# Designing an antibody Fv against a UPF0033 domain protein

The target is a UPF0033 domain-containing protein from unclassified Euryarchaeota: MSKVRRVDVLGFYCPVPVHEARRALNEMKEGEILEVISDDPETLHDIPALVARLNITLESVTENAGEFTFRLKNSEGKK

The starting binder is an antibody Fv with heavy and light variable domains: VH: DVQLQESGPGLVKPSQSLSLTCSVTGYSITSRSYWNWIRQFPGNKLEWMGYITSEGYTSYNPSLKNRVSITRDTSKNQFFLKLNSVTAEDTARYYCTRSRSQIWYWGQGTLVTVSA VL: DIVMTQSQKFMSTSVGDRVSITCKASQNILDLLAWYQQKPGQSPKLLIYSASNRFTGVPDRFTGSGSGTDFTLTINNMKSEDLADYFCQQGYMKPTTFGAGTKLELK

In silico complex, binder last:
């Protein structure tokens, strides 16, 4: 089973959530999962852009009461 | 360039609600930005009141104890401030602002006096 | 909330001087600090964003420095039109907060 790491960036403005997500991914092994929890709506644009730039996988984005959970797999993206 | 213009009554009685309009030109309020309200008290102290985003999400300063709401009308390219149960301590100059990427653009501000 | 402290409320200066205004954050805010100029009856004007980047149209005599908790706005070759209030603002976490300001006055 892939290890899941969580990064809680509630309350922070852009660019902090993206920087913390990138930092966490750099410390992680291939195939590990990162969950980023944010309440900054700019992350709805910035996290997918990061995923595309790194050519990794965005598995899901869920929203509950203005809090967003991004699930990123640290592996090359698929079609 | 983006231009922000505040409007609304300059005098409000205690216990009533303060309502202000920000009219935005040169940029759509549905384009990626935070649309904020900030007030400046006598003595120059500044307080962020809250925002509405281009996607319609809101966030408010907890110091306002749920007295504040921010809404918008995208067809008029306007966003609004409502502050309930005002007292003389709410007398301030109210600014609407646009922020993105650590850059803030300010309207000219409108003075609101709360007095009997 | 993050408290932004400008320890000097007033600073006396002369035209041509080098002036340094300080701002201290109650915790690490990286470089996510802005400086504003405000003259009586006007809205704040952005001078510096992200600690050291001059905003468009701001004269190069204005420079920003610092990171973490300690930040400085420096005005080289002070001019009479630079007499104003100066505020810092942190853009690190909600709610965004401001310093109380430093008023620049002639000697």
């Amino acid at each position: 089973m892939s290890k899941v790491r969580r990064v809680d960036v509630l309350g922070f403005y852009c660019p902090v959530p993206v920087h913390e997500a990138r930092r966490a991914l750099n410390e992680m092994k291939e195939g590990e999962i990162l969950e980023v929890i944010s309440d900054d709506p700019e992350t709805l644009h910035d996290i997918p852009a990061l995923v595309a730039r790194l050519n990794i996988t965005l598995e899901s984005v869920t929203e509950n009461a203005g809090e967003f959970t991004f699930r990123l797999k640290n592996s090359e993206g698929k079609k | 360039d983006v231009q922000l213009q505040e409007s609304g009554p300059g005098l409000v009685k205690p216990s009533q609600s303060l309502s202000l309009t920000c009219s935005v030109t040169g940029y759509s309020i549905t384009s990626r930005s935070y649309w904020n309200w900030i007030r400046q008290f006598p003595g120059n102290k500044l307080e962020w009141m809250g925002y509405i985003t281009s996607e319609g999400y809101t966030s408010y300063n907890p110091s306002l104890k749920n007295r504040v709401s921010i809404t918008r009308d995208t067809s008029k390219n306007q966003f609004f401030l409502k502050l309930n149960s005002v007292t003389a301590e709410d007398t301030a100059r109210y600014y609407c602002t646009r922020s993105r990427s650590q850059i803030w653009y300010w309207g000219q501000g409108t003075l609101v006096t709360v007095s009997a | 909330d993050i408290v932004m402290t400008q320890s000097q409320k007033f600073m006396s200066t002369s035209v041509g001087d080098r002036v340094s205004i300080t701002c201290k954050a109650s915790q690490n805010i990286l470089d996510l600090l802005a400086w504003y100029q405000q003259k009586p009856g006007q809205s704040p004007k952005l001078l510096i964003y992200s600690a050291s980047n001059r905003f468009t149209g701001v004269p190069d005599r204005f420079t920003g420095s610092g990171s973490g908790t300690d930040f400085t706005l420096t005005i080289n070759n002070m001019k009479s039109e630079d007499l104003a209030d100066y505020f810092c603002q942190q853009g690190y976490m909600k709610p965004t907060t401001f310093g109380a300001g430093t008023k620049l006055e002639l000697k």

The site spans a target loop from L10 to C14, helical P15 and V16, an acid-rich stretch from D39 to D46, and strand residues E63 and F68. Binder residues are marked heavy or light, and unmarked residues are the target's. Numbering runs sequentially along each chain.

All structures and binding outcomes here are computational predictions, and none has been measured. Each mutant is compared with the parent, the best design up to that point.

## CDR-H2 and the surroundings of Y13

With heavy E55→Y, does the binder hold the target any differently?

Result: Not really; predicted binding is about the same. The glutamate's hydrogen bond to H45 gives way to ring packing against P41 and L44, apparently an even trade. The parent stays.

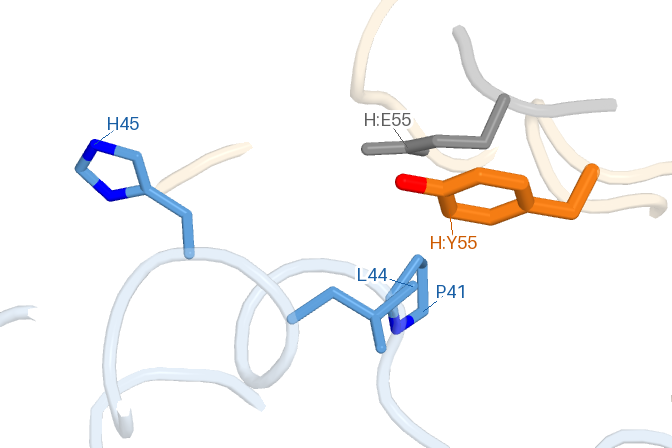
Heavy E55→Y near P41, L44 and H45, with the old side chain gray, the new one orange and target residues blue. Here and below, any dashes link polar atoms that lie close in one sampled model; the discussion ignores those that don't recur across predictions.

Would light G91→Y improve on the parent?

Result: No, it is a predicted setback. This CDR-L3 glycine only grazes Y13, and the mutant cannot be placed reliably on the target. There may be no room for a side chain here.

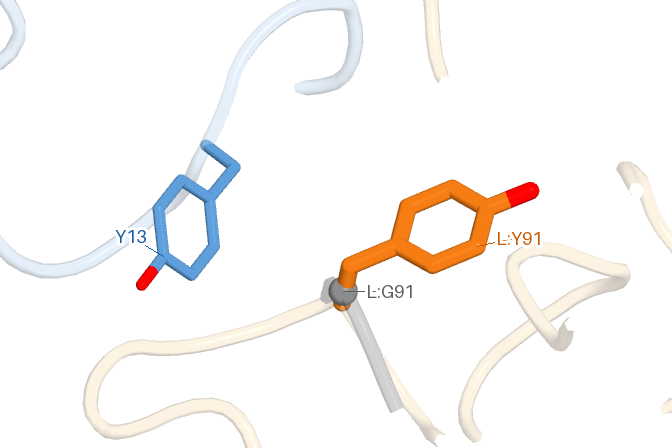
Light G91→Y beside Y13.

Is light T96→N expected to enhance or reduce affinity?

Result: It is expected to enhance it. Threonine simply rests against Y13, while asparagine also hydrogen-bonds to it, a plausible source of the gain. Elsewhere, heavy Y34 meets Y13 and heavy Y57 bonds to E63, though heavy Y57 leaves G66 and heavy Q102 loses its bond to the C14 backbone. This mutant becomes the parent.

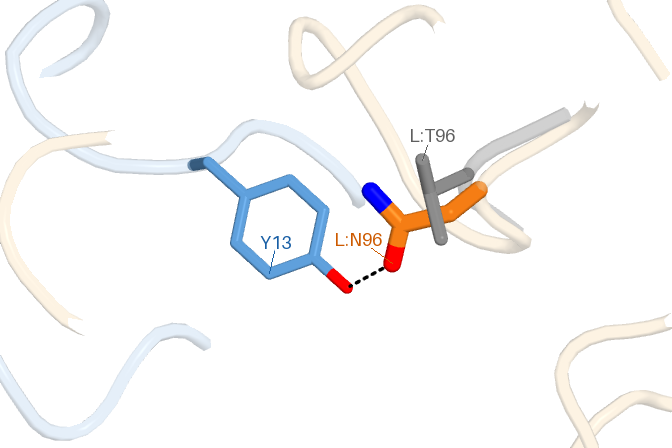
Light T96→N beside Y13.

Any binding penalty from light G91→A?

Result: Yes, a penalty is predicted. Alanine grazes Y13 much as glycine does, so the contacts do not explain it. With tyrosine also worse, the loop may need glycine's small size or backbone freedom.

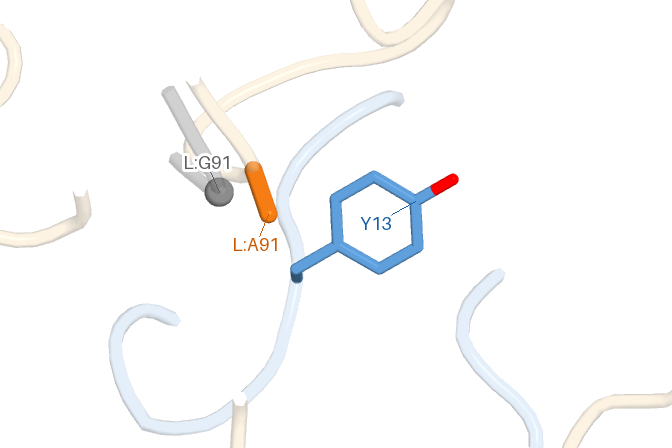
Light G91→A beside Y13.

Say we engineer in heavy Y57→M. Gain, loss or no real change?

Result: A predicted loss. This CDR-H2 tyrosine lies against P41, L44, E63 and F68 and hydrogen-bonds to E63. Methionine keeps only P41 and F68, suggesting that the broad ring and its hydroxyl suit this partly greasy, partly charged patch.

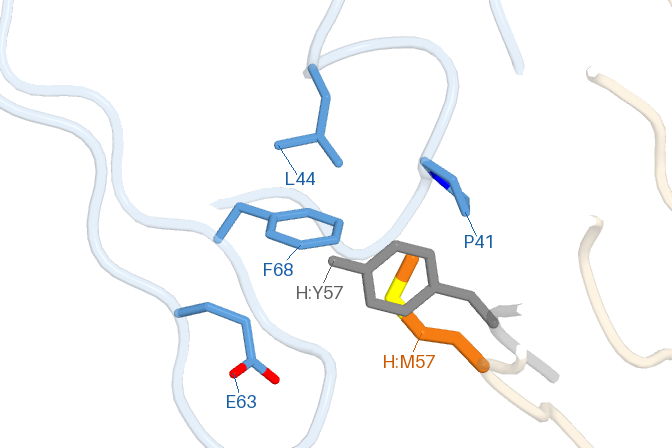
Heavy Y57→M among P41, L44, E63 and F68.

How does light N96→I classify: enhancing, reducing or neutral?

Result: Affinity-reducing, by prediction. Isoleucine still leans on Y13 but cannot hydrogen-bond to it, and light K94 slips off that ring. New heavy-chain packing does not compensate. As with threonine, touching Y13 seems less useful than also bonding to it.

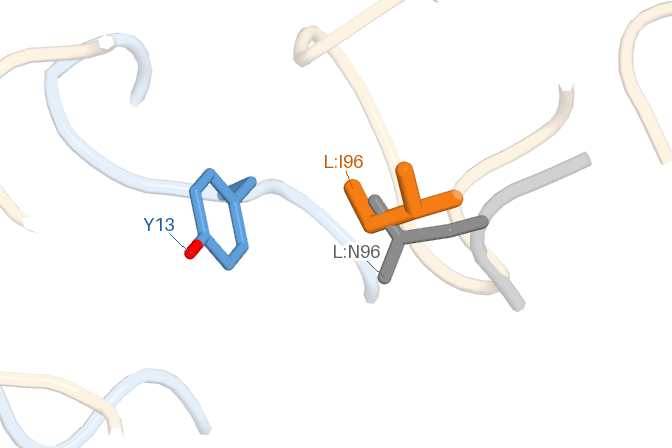
Light N96→I beside Y13.

Does heavy Y57→R change the binder's grip?

Result: Yes, the modelled grip weakens. Arginine forms a salt bridge with E63 and still reaches F68, but gives up P41 and L44. Pairing charges apparently cannot replace the ring's wider coverage.

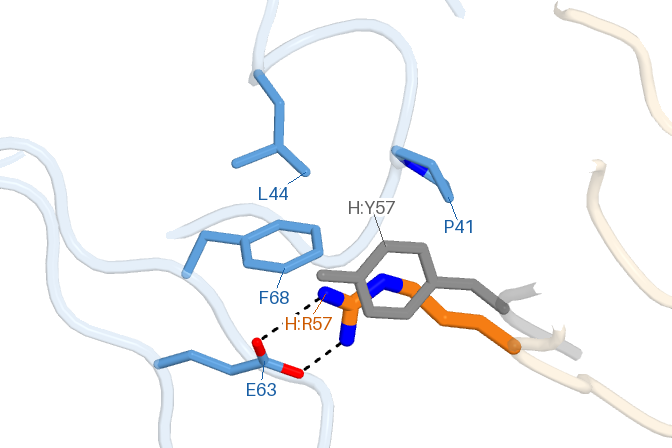
Heavy Y57→R among P41, L44, E63 and F68.

Would swapping the parent for light N96→W be an improvement?

Result: No, it is a large predicted setback. Asparagine fits against Y13 and bonds to it, whereas the tryptophan mutant yields no trustworthy bound structure. The indole is probably too bulky for this spot.

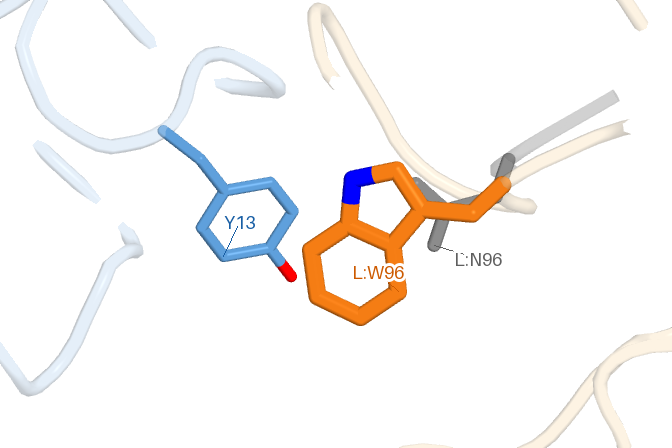
Light N96→W beside Y13.

## CDR-L3 and the acidic stretch

Is light Y92→V expected to raise or lower affinity?

Result: It is expected to raise it. Valine keeps the packing on F12 and the backbone-to-backbone hydrogen bond with Y13, but loses V16. The contacts do not explain the gain, although a β-branched residue might favor the backbone shape needed here. The mutant is the new parent, carrying light N96 and V92.

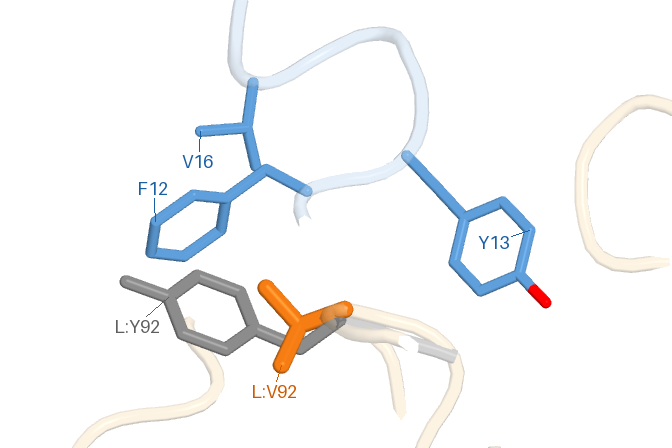
Light Y92→V near F12, Y13 and V16.

Is there a binding cost to light K94→H?

Result: Yes, a large predicted cost. Both residues pair with the G11 backbone and lie against G11 and Y13. Lysine also makes a salt bridge with D39 and bonds to its backbone, while histidine offers D39 only a hydrogen bond. Lysine's reach and positive charge are probably what is missed.

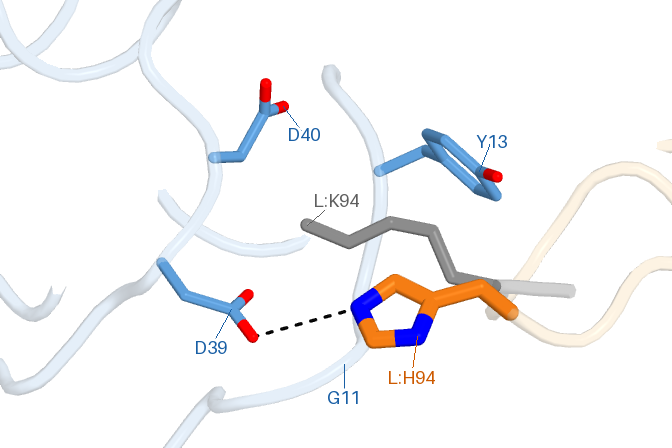
Light K94→H near G11, Y13, D39 and D40.

Suppose we build in heavy Y34→F. Does binding rise, fall or hold?

Result: No real change is predicted. Without its hydroxyl, this CDR-H1 ring loses the hydrogen bond to D40 and its contact with E42, but packs against Y13, D40 and P41. Added packing by heavy E55 and Y57 may offset lost polar contacts to H45 and D46. The parent stays.

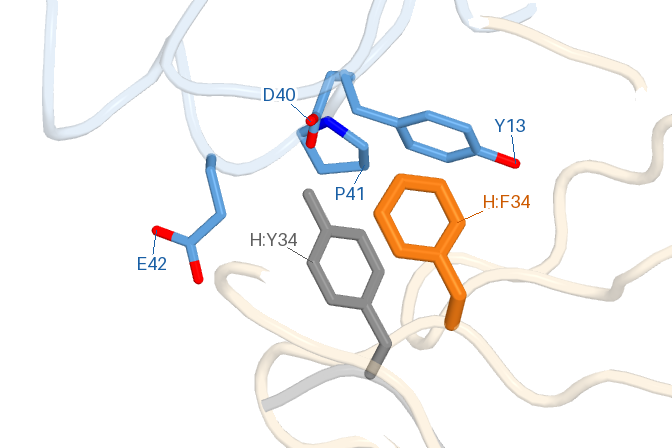
Heavy Y34→F near Y13, D40, P41 and E42.

Is heavy R100→Q enhancing, reducing or neutral?

Result: Neutral in the model. This CDR-H3 arginine only brushes E42, and glutamine makes no lasting contact, so there seems little to lose in this parent. Arginine is kept.

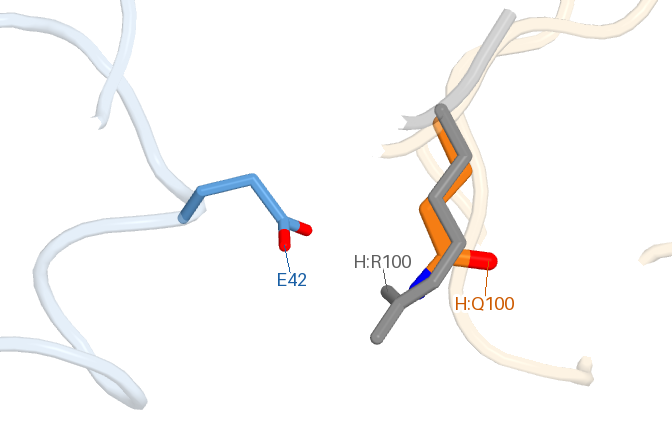
Heavy R100→Q near E42.

With light M93→N, does the binder hold on any differently?

Result: Yes, its predicted hold is much weaker. Both side chains touch G11 and F12, and heavy Y57 loses packing on E63, which hardly explains so large a drop. A short polar amide may suit the F12 ring less well than flexible, nonpolar methionine.

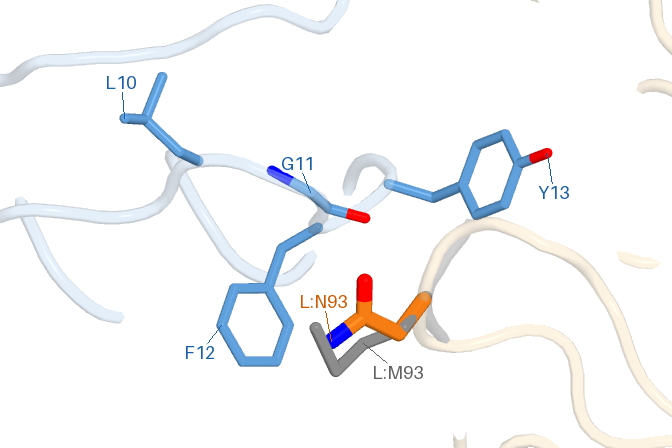
Light M93→N along L10, G11, F12 and Y13.

Would light M93→Y make a better binder than the parent?

Result: No, it is a large predicted setback. Tyrosine also touches G11 and F12, but light V92 loses F12, while heavy Y51 picks up Y13. The rigid ring may displace its neighbor. Taken with asparagine, this suggests that methionine's shape and flexibility both matter.

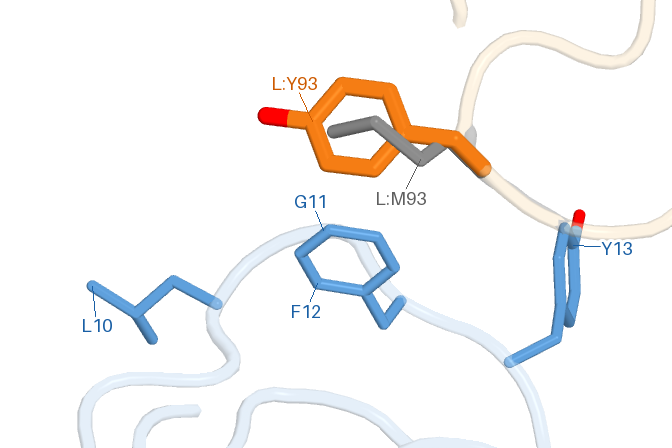
Light M93→Y along L10, G11, F12 and Y13.

## The heavy chain around P41 and E42

Should we expect heavy Y51→L to enhance or reduce affinity?

Result: It is expected to reduce it. This CDR-H2 tyrosine skims Y13, D39, D40 and P41. Leucine settles against Y13, but heavy R32 loses its salt bridge with D46 and heavy Y34 leaves E42. The tyrosine may help position its neighbors.

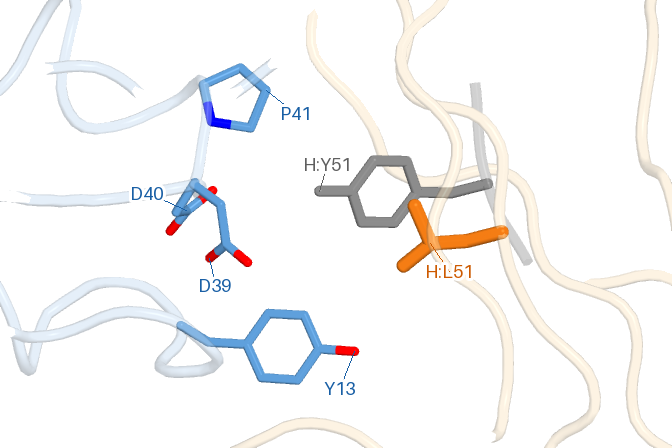
Heavy Y51→L near Y13, D39, D40 and P41.

Any binding penalty from heavy T53→Y?

Result: None; the prediction is a bonus. Threonine touches only P41, whereas tyrosine spreads across P41, E42 and H45 and hydrogen-bonds to E42. Heavy Y34 gives up E42, and an unfavorable approach between heavy E55 and E42 disappears. Wider coverage and less repulsion could both help. Heavy Y53 joins the parent.

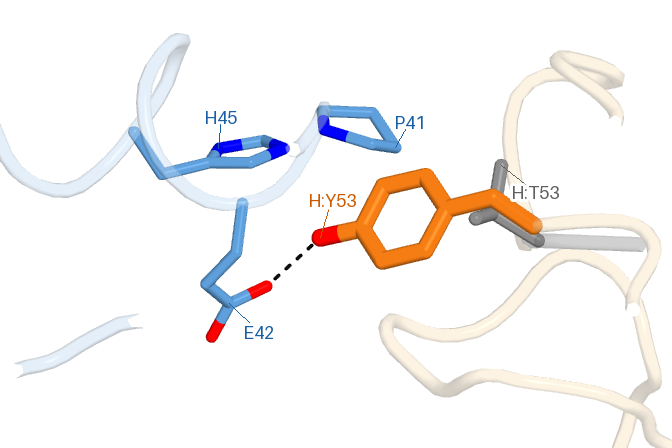
Heavy T53→Y against P41, E42 and H45.

Say we introduce heavy S101→H. Gain, loss or no real change?

Result: No real change in predicted binding. Serine has no steady partner and histidine only grazes E42, so this CDR-H3 position appears peripheral. Serine is kept.

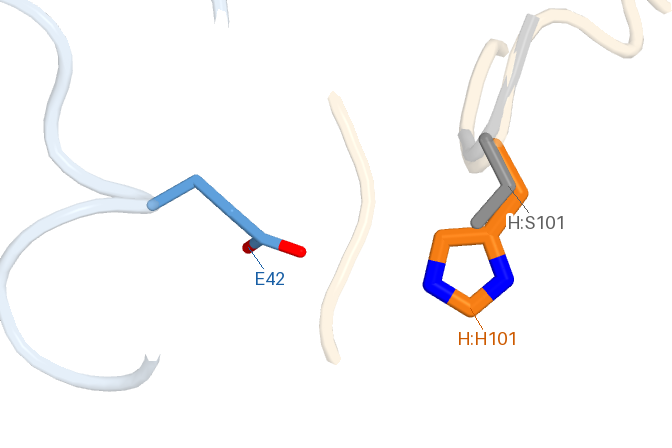
Heavy S101→H near E42.

How does heavy Y51→G classify: enhancing, reducing or neutral?

Result: Strongly affinity-reducing, by prediction. In this parent the tyrosine rests on P41, and glycine makes no stable contact. Heavy Y53 also loses H45, and heavy Y57 loses its bond to E63. As with leucine, the changes spread, suggesting that the ring supports nearby residues.

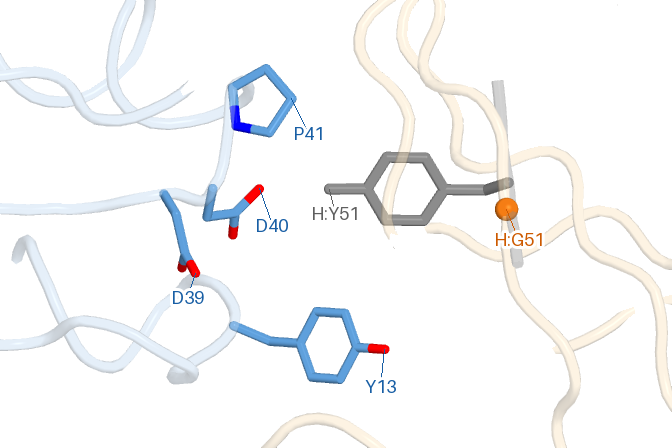
Heavy Y51→G near Y13, D39, D40 and P41.

## What this target wants

The best design carries heavy T53→Y / light Y92→V / light T96→N. It is predicted to bind far better than the starting Fv, with a confidently modelled interface.

Its sequence is: VH: DVQLQESGPGLVKPSQSLSLTCSVTGYSITSRSYWNWIRQFPGNKLEWMGYIYSEGYTSYNPSLKNRVSITRDTSKNQFFLKLNSVTAEDTARYYCTRSRSQIWYWGQGTLVTVSA VL: DIVMTQSQKFMSTSVGDRVSITCKASQNILDLLAWYQQKPGQSPKLLIYSASNRFTGVPDRFTGSGSGTDFTLTINNMKSEDLADYFCQQGVMKPNTFGAGTKLELK

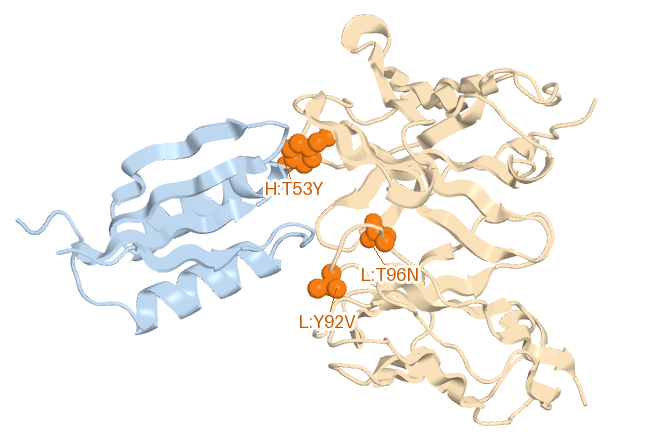
The whole final complex, with the target pale blue, the binder pale orange and the side chains that differ from the start as orange spheres.

Along the G11 to Y13 loop, the predictions favor a closely fitted CDR-L3. That means glycine at light 91, compact valine at light 92, flexible methionine at light 93 and a small hydrogen-bonding amide at light 96. Light 94 wants a long, positive side chain that reaches D39, while the backbones of light 92 and 94 pair with the target loop.

Around P41, they favor tyrosines at heavy 51, 53 and 57. All lie against the proline, and the latter two also hydrogen-bond to E42 and E63, respectively. Heavy R32 forms salt bridges with E42 and D46, though it is never mutated. Heavy 34, 55, 100 and 101 tolerate the replacements tried, but heavy R100 pairs with E42 in the final model and may matter more there.

The predictions argue against adding a side chain at light 91, placing large rings at light 93 or 96, or putting a short polar residue at light 93. They also disfavor giving up the hydrogen bond at light 96, the charge at light 94, or the rings at heavy 51 and 57, even when a salt bridge is gained at heavy 57.